# Nanobody substitutions against a Xanthomonadales DUF4224 domain-containing protein

Target, a DUF4224 domain-containing protein from Xanthomonadales: MSALLTPDDLQALTHKRQPAAQIRELRRMGLQPIVRADGTPAITWDAVNARMQGQAAKPRPQLNLRAFQKAG

Starting nanobody, numbered sequentially along the chain: EVQLVESGGGLVQPGGSLRLSCAASGYTSSIPVTGWYRQAPGKGREFVAAILSRGSTNYADSVKGRFTISRDNSKNTVYLQMNSLRAEDTAVYYCAAWPSRYVGGAYWGQGTQVTVSS

Predicted starting complex, target first:
Amino acid sequence: MSALLTPDDLQALTHKRQPAAQIRELRRMGLQPIVRADGTPAITWDAVNARMQGQAAKPRPQLNLRAFQKAG
Amino acid sequence: EVQLVESGGGLVQPGGSLRLSCAASGYTSSIPVTGWYRQAPGKGREFVAAILSRGSTNYADSVKGRFTISRDNSKNTVYLQMNSLRAEDTAVYYCAAWPSRYVGGAYWGQGTQVTVSS
Repeated sequence: MSALLTPDDLQALTHKRQPAAQIRELRRMGLQPIVRADGTPAITWDAVNARMQGQAAKPRPQLNLRAFQKAG
Repeated sequence: EVQLVESGGGLVQPGGSLRLSCAASGYTSSIPVTGWYRQAPGKGREFVAAILSRGSTNYADSVKGRFTISRDNSKNTVYLQMNSLRAEDTAVYYCAAWPSRYVGGAYWGQGTQVTVSS
């Protein structure tokens, strides 16, 4: 398992203190946090570093890809 | 808009050292993640190191103990100190920064060439 971001790392990354707000911001950034039983997000450095390497200026998949999906 | 300028690349012998710099300009006050990536000829781009705005760092296994990422917030500059360089470290090194309000990805510099050769 790759290293997880600490609570301080999550605040630095999201600029939010509350877990629900952190989760929303991570998802806006195109990340997929795991939500722990206590409601806090878990995300790995691998996920952050891979997303950073991803697509400059691409729209968030949840917003644009679903709007353009063709009926199967 | 954020512009990134890499510098410090060059030709160095195996075992040598180089320090790369990534100077950020424009809207730089809110960059939570800055990182270094590299691409060798004929290979994909790979992660090297990243630093968060509060100083927490992460490294690829291949560079741990040899490379150090650091930040000077007064100069809006992130550094990569590369020690004990090997031929396999030869690549174009790219700086990337992820501004907090930009959800589509990172801004990238144009890269700086590092060549490790005897």

Every complex described here was modelled, and every binding outcome was predicted from those models rather than measured.

1. Binder Arg54 to Thr in CDR2 and Ser100 to Arg in CDR3 made the modelled interaction stronger. Position 54 kept its contact with target Ala12. Ser100 had only grazed target His15 and Glu25, whereas arginine lay against Thr14 and His15 and hydrogen-bonded through its backbone to target Arg28. Its longer reach may have helped, though neither substitution was tested alone. This design became the template, the best so far and the basis for the next step.

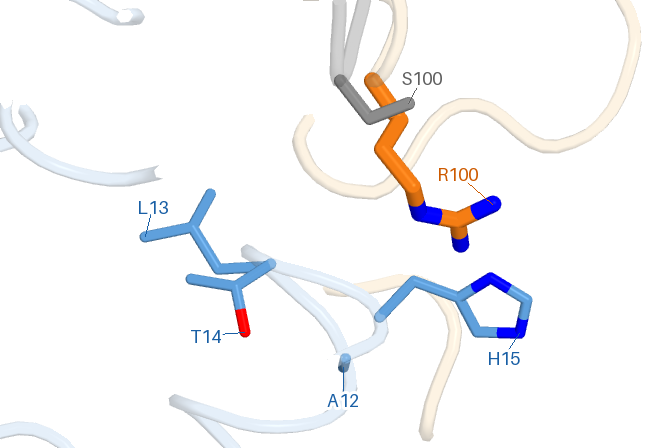
Ser100 to Arg (old side chain gray, new orange), with the old binder overlaid on the new pose and target Ala12, Leu13, Thr14 and His15 in blue. The close-ups each come from a single predicted structure, whose polar contacts are dashed; the text counts only contacts that most of the models share.

2. With Trp98 to Val in CDR3, computed binding fell sharply. The tryptophan had rested against target Met29, Leu31, Arg51 and Met52, and without it the binder could not be placed reliably. Valine was probably too small to cover this largely hydrophobic patch.

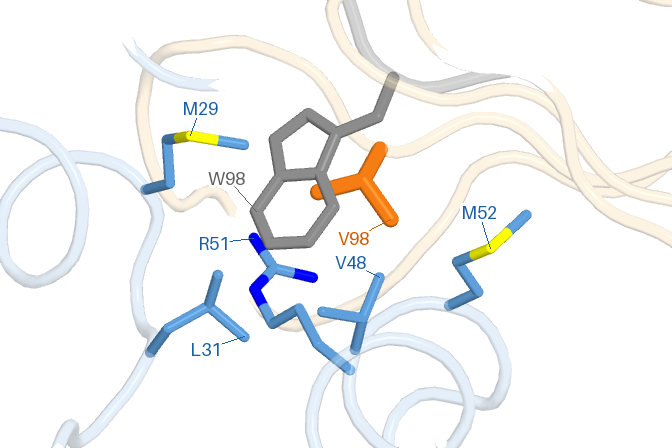
Trp98 to Val, with target Met29, Leu31, Val48, Arg51 and Met52.

3. Tyr27 to Phe in CDR1 and Tyr102 to Ile in CDR3 weakened the modelled interaction. Position 27 made no lasting contact in either form. Position 102 lost a marginal touch on target Arg28, while binder Trp108 gained contact with target Ala56. These small changes did not explain the decline.

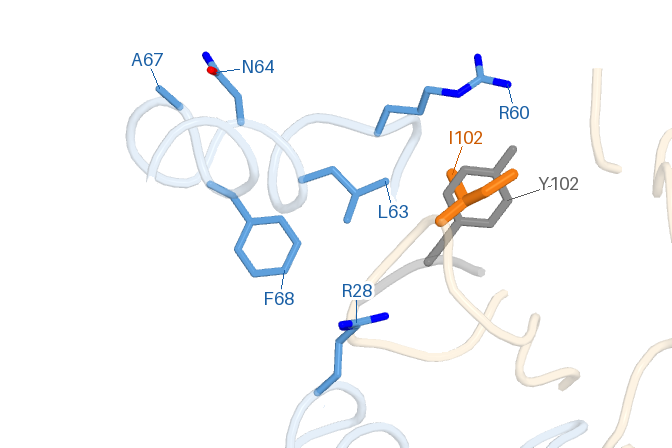
Tyr102 to Ile, with target Arg28, Arg60, Leu63 and Asn64.

4. Pairing Tyr27 to Phe with Thr54 to Tyr left computed binding about level. Phe27 still made no steady contact, while Tyr54 reached target Gln11 as well as Ala12. The pose shifted, adding hydrogen bonds from binder Ser30 to target His15 and from binder Arg100 to the backbone of target Thr14. Arg100 also came near target Lys16, and repulsion may have offset the gains. The template was unchanged.

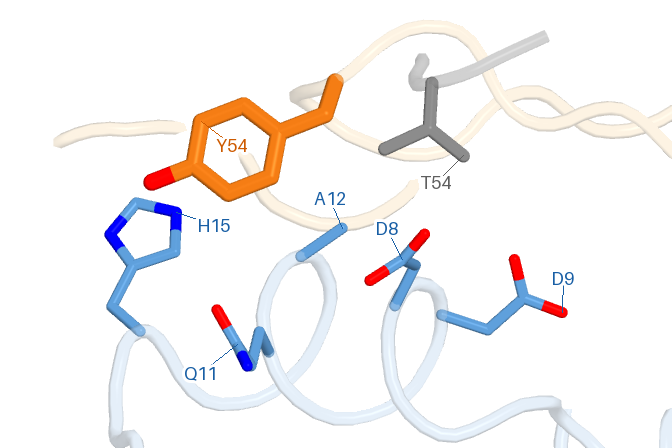
Thr54 to Tyr, with target Asp9, Gln11, Ala12 and His15.

5. Val33 to Leu in CDR1 raised computed binding. Valine had contacted only target Met52, whereas leucine, one carbon larger, also reached Leu13 and Trp45, probably filling hydrophobic space among these helical residues. Binder Tyr37 regained a hydrogen bond to the backbone of target Asn49, and the backbone of binder Arg45 formed one with target Gln53. Leu33 joined the template.

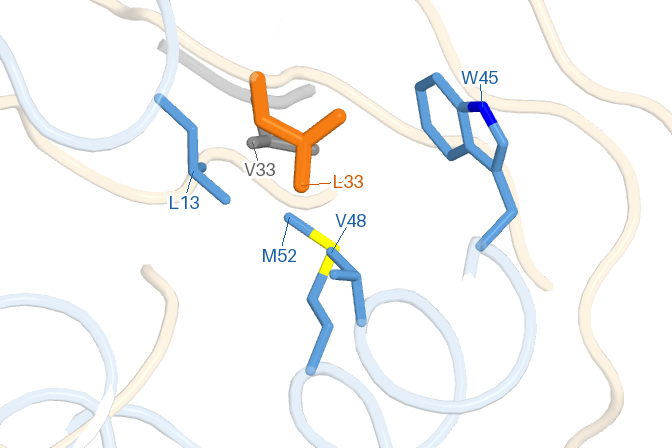
Val33 to Leu, with target Leu13, Trp45, Val48 and Met52.

6. After Ala50 to Ser in CDR2, the modelled interaction was much weaker. Both residues only brushed target Trp45 and Asn49, and binder Leu52 gained contact with target Ala12, so the contacts gave no clear cause. One possibility was the cost of burying a hydroxyl without a partner.

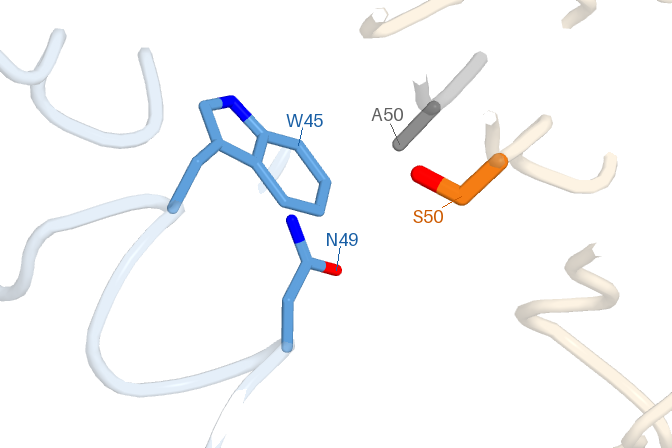
Ala50 to Ser, with target Trp45 and Asn49.

7. Ser56 to Gln in CDR2 sent computed binding far down. Serine had hydrogen-bonded to target Asp9, while glutamine merely leaned on it, perhaps being too long to form the same bond. The binder framework also lost the Tyr37 and Arg45 hydrogen bonds and the contact between Trp108 and target Gln53.

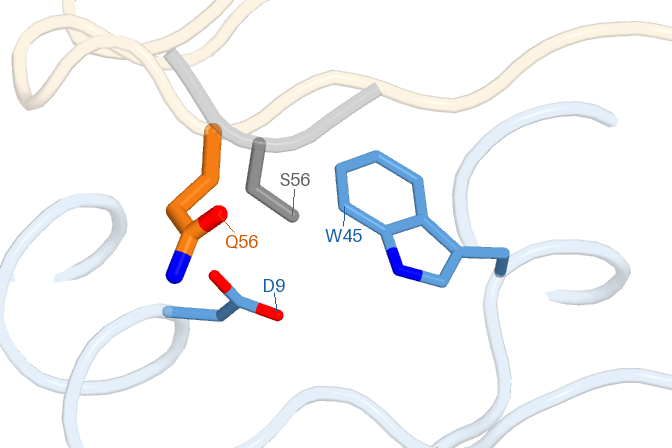
Ser56 to Gln, with target Asp9 and Trp45.

8. Gly104 to Arg and Ala106 to Leu, both in CDR3, greatly weakened the modelled interaction. Position 104 still only skimmed target Gln55. Leu106 sat more closely against target Met52 and Gln55 than alanine had, but binder Trp108 lost contact with target Gln53. The added bulk or the loss of glycine's flexibility may have disturbed the loop.

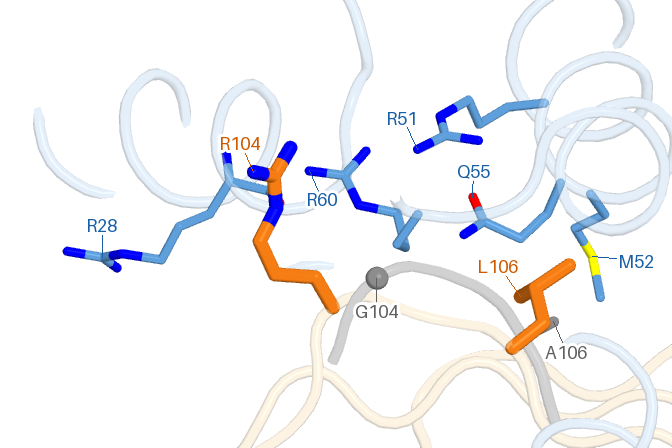
Gly104 to Arg and Ala106 to Leu, with the old binder overlaid on the new pose and target Arg51, Met52 and Gln55 shown.

9. With Asn58 to Tyr in CDR2 and Val103 to Arg in CDR3, computed binding went down. Tyr58 stayed against target Trp45 but lacked asparagine's hydrogen bond to target Asn49, a plausible cost. Neither residue at 103 held a steady contact. Among other changes, binder Tyr37 switched its bond from the backbone of Asn49 to the side chain, and binder Leu33 lost target Met52.

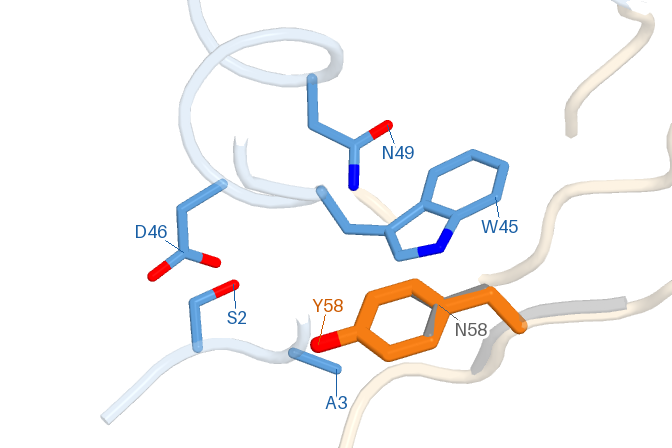
Asn58 to Tyr, with the old binder overlaid on the new pose and target Trp45, Asp46 and Asn49 shown.

10. Pro32 to Val in CDR1 and Pro99 to Thr in CDR3 strengthened the modelled interaction. Position 32 still met target Leu13, and position 99 still had no consistent contact. The gains appeared at binder Trp98, which added target Leu13 and Val48 and a hydrogen bond to Gln55, although binder Trp108 lost target Gln53. Removing one or both rigid prolines may have let the loops settle more closely. Both substitutions entered the template.

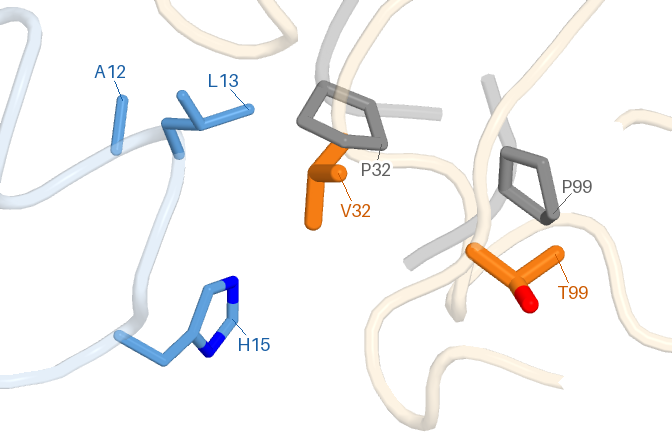
Pro32 to Val and Pro99 to Thr, with target Ala12, Leu13 and His15.

11. Leu52 to Val in CDR2 and Val103 to Gly in CDR3 produced a large drop in computed binding. Leucine had spanned target Asp9, Leu13 and Trp45, but valine reached only Trp45. Gly103 lightly touched target Arg28 and Met29. Binder Asn58 lost its bond to target Asn49, and binder Trp98 lost target Leu13 and its bond to Gln55. Shorter reach at 52 or a looser CDR3 could have been responsible.

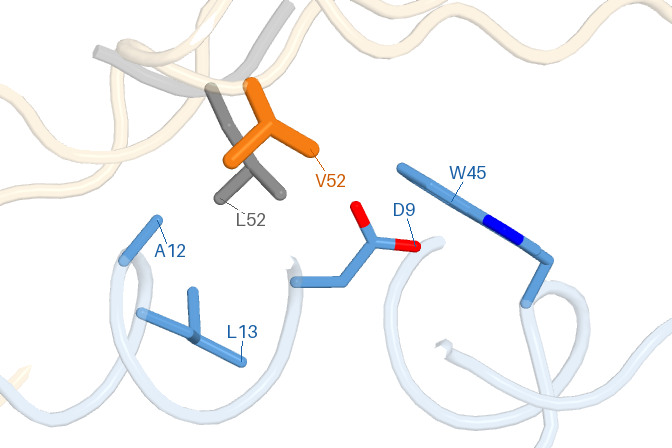
Leu52 to Val, with target Asp9, Ala12, Leu13 and Trp45.

12. Thr28 to Ile in CDR1, combined with Leu52 to Val, made the modelled interaction far weaker. Position 28 had no stable contact either way, and Val52 again kept only target Trp45. Binder Leu33 lost target Leu13 and the binder's Tyr37 and Arg45 hydrogen bonds disappeared, although CDR3 gained contacts with target Arg28. Two large losses sharing Val52 pointed to that substitution, without isolating it.

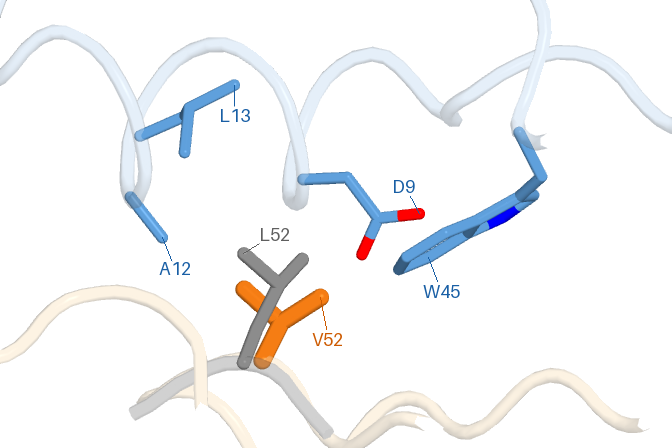
Leu52 to Val in this step, with target Asp9, Ala12, Leu13 and Trp45.

13. Following Tyr102 to Arg in CDR3, computed binding dropped steeply. In this template the tyrosine lay against target Met29 and Gln55 and hydrogen-bonded to the latter, whereas arginine only grazed the like-charged target Lys58. Binder Leu33 and Trp98 both lost target Leu13, and Trp98 lost its Gln55 bond, suggesting that the ring had also supported nearby packing.

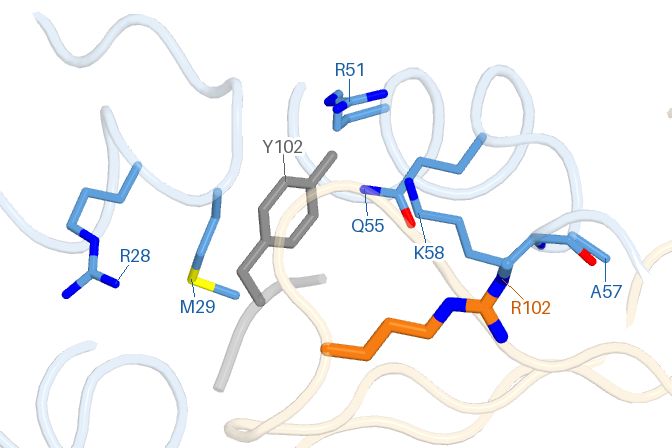
Tyr102 to Arg, with target Met29, Arg51, Gln55 and Lys58.

14. Leu33 to Thr in CDR1 and Ala106 to Gln in CDR3 left the modelled interaction much weaker. Leu33 had bridged target Leu13, Trp45 and Met52, and the Ala106 backbone had bonded to target Gln55. The variant had no dependable pose, so its contacts could not be read. A smaller, polar residue at 33 and crowding at 106 were both possible causes.

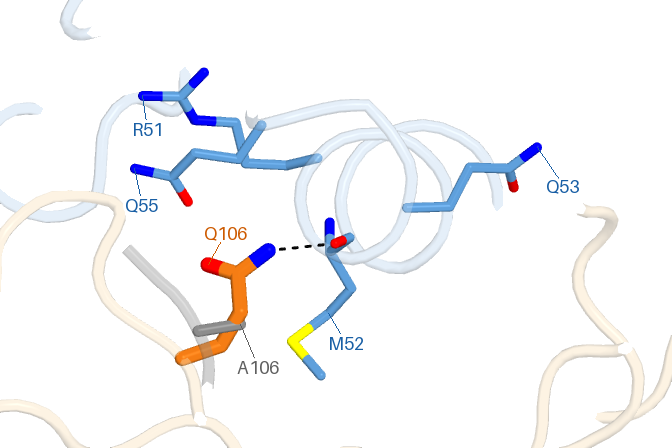
Ala106 to Gln, with target Arg51, Met52, Gln53 and Gln55.

15. Gly35 to Pro in CDR1 lowered computed binding greatly. Proline pressed on target Met52, which glycine had hardly reached, and binder Tyr37 gained a bond to the backbone of target Gln53. However, binder Ala96 lost Met52, and binder Leu33 and Trp98 lost target Leu13. Proline, with its ring and missing backbone NH, may have distorted the surface holding Met52.

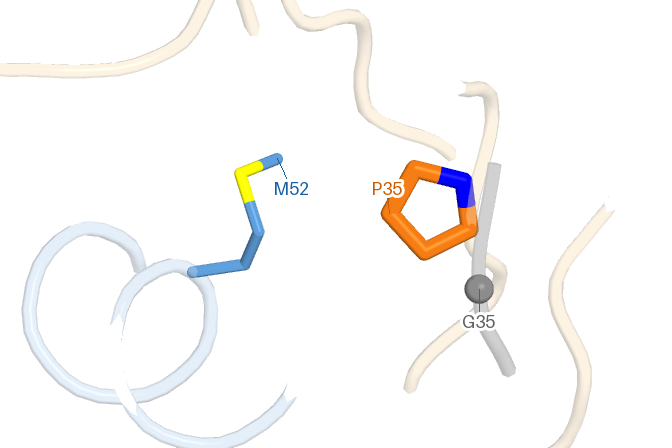
Gly35 to Pro, with target Met52.

16. With Leu52 to Phe in CDR2 and Gly105 to Asp in CDR3, the modelled interaction got weaker. Phenylalanine kept leucine's partners and added target Leu5, while position 105 remained at the fringe of target Gln55. Binder Thr54 traded target Ala12 for Asp8 and a bond to Asp9, binder Leu33 lost target Leu13, and binder Tyr102 lost its Gln55 bond. The larger ring may have displaced its neighbours, but its effect could not be separated from that of Asp105.

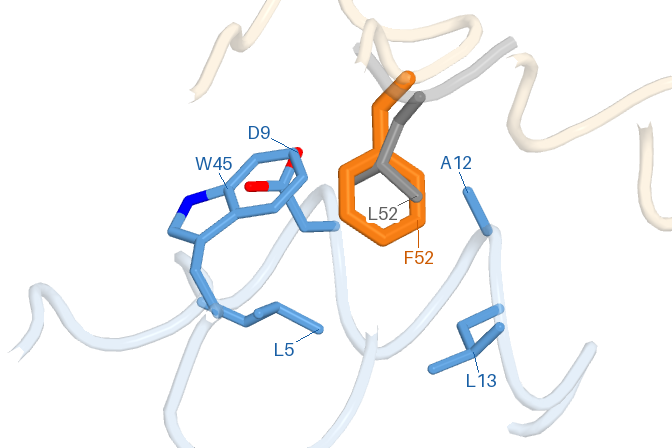
Leu52 to Phe, with target Leu5, Asp9, Leu13 and Trp45.

The best design overall was the template from step 10, with far stronger predicted binding than the starting nanobody. It carried Pro32 to Val, Val33 to Leu, Arg54 to Thr, Pro99 to Thr and Ser100 to Arg.

Final sequence: EVQLVESGGGLVQPGGSLRLSCAASGYTSSIVLTGWYRQAPGKGREFVAAILSTGSTNYADSVKGRFTISRDNSKNTVYLQMNSLRAEDTAVYYCAAWTRRYVGGAYWGQGTQVTVSS

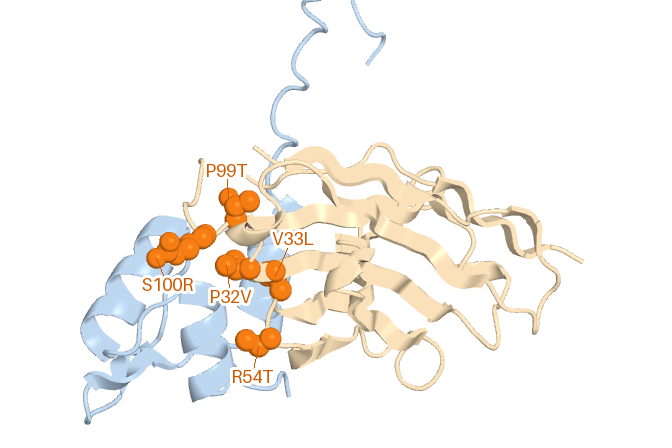
The final complex, with the target pale blue, the binder pale orange and side chains that differ from the start as orange spheres.

The predictions favored a binder that covered the hydrophobic surface formed by target Leu13, Met29, Trp45, Val48 and Met52 with closely fitted side chains: a large aromatic at 98, leucine at 33 and 52, and tyrosine at 102. Around this core they favored short polar groups, with binder Ser56 bonding to target Asp9 and binder Asn58 to target Asn49, while the long binder Arg100 reached target His15. The binder framework also took part, with Tyr37, Arg45, Phe47 and Trp108 lining the target from Asn49 to Ala57. Replacing the prolines at 32 and 99 was favored as a pair.

The predictions disfavored valine at binder position 98, serine at 50, glutamine at 56, arginine at 102 and proline at 35, each tested alone. Paired substitutions argued less firmly against a smaller or larger residue at 52, a polar one at 33, tyrosine at 58 and added bulk at 104 to 106. New contacts often failed to raise computed binding when established packing on target Leu13 or existing hydrogen bonds were lost.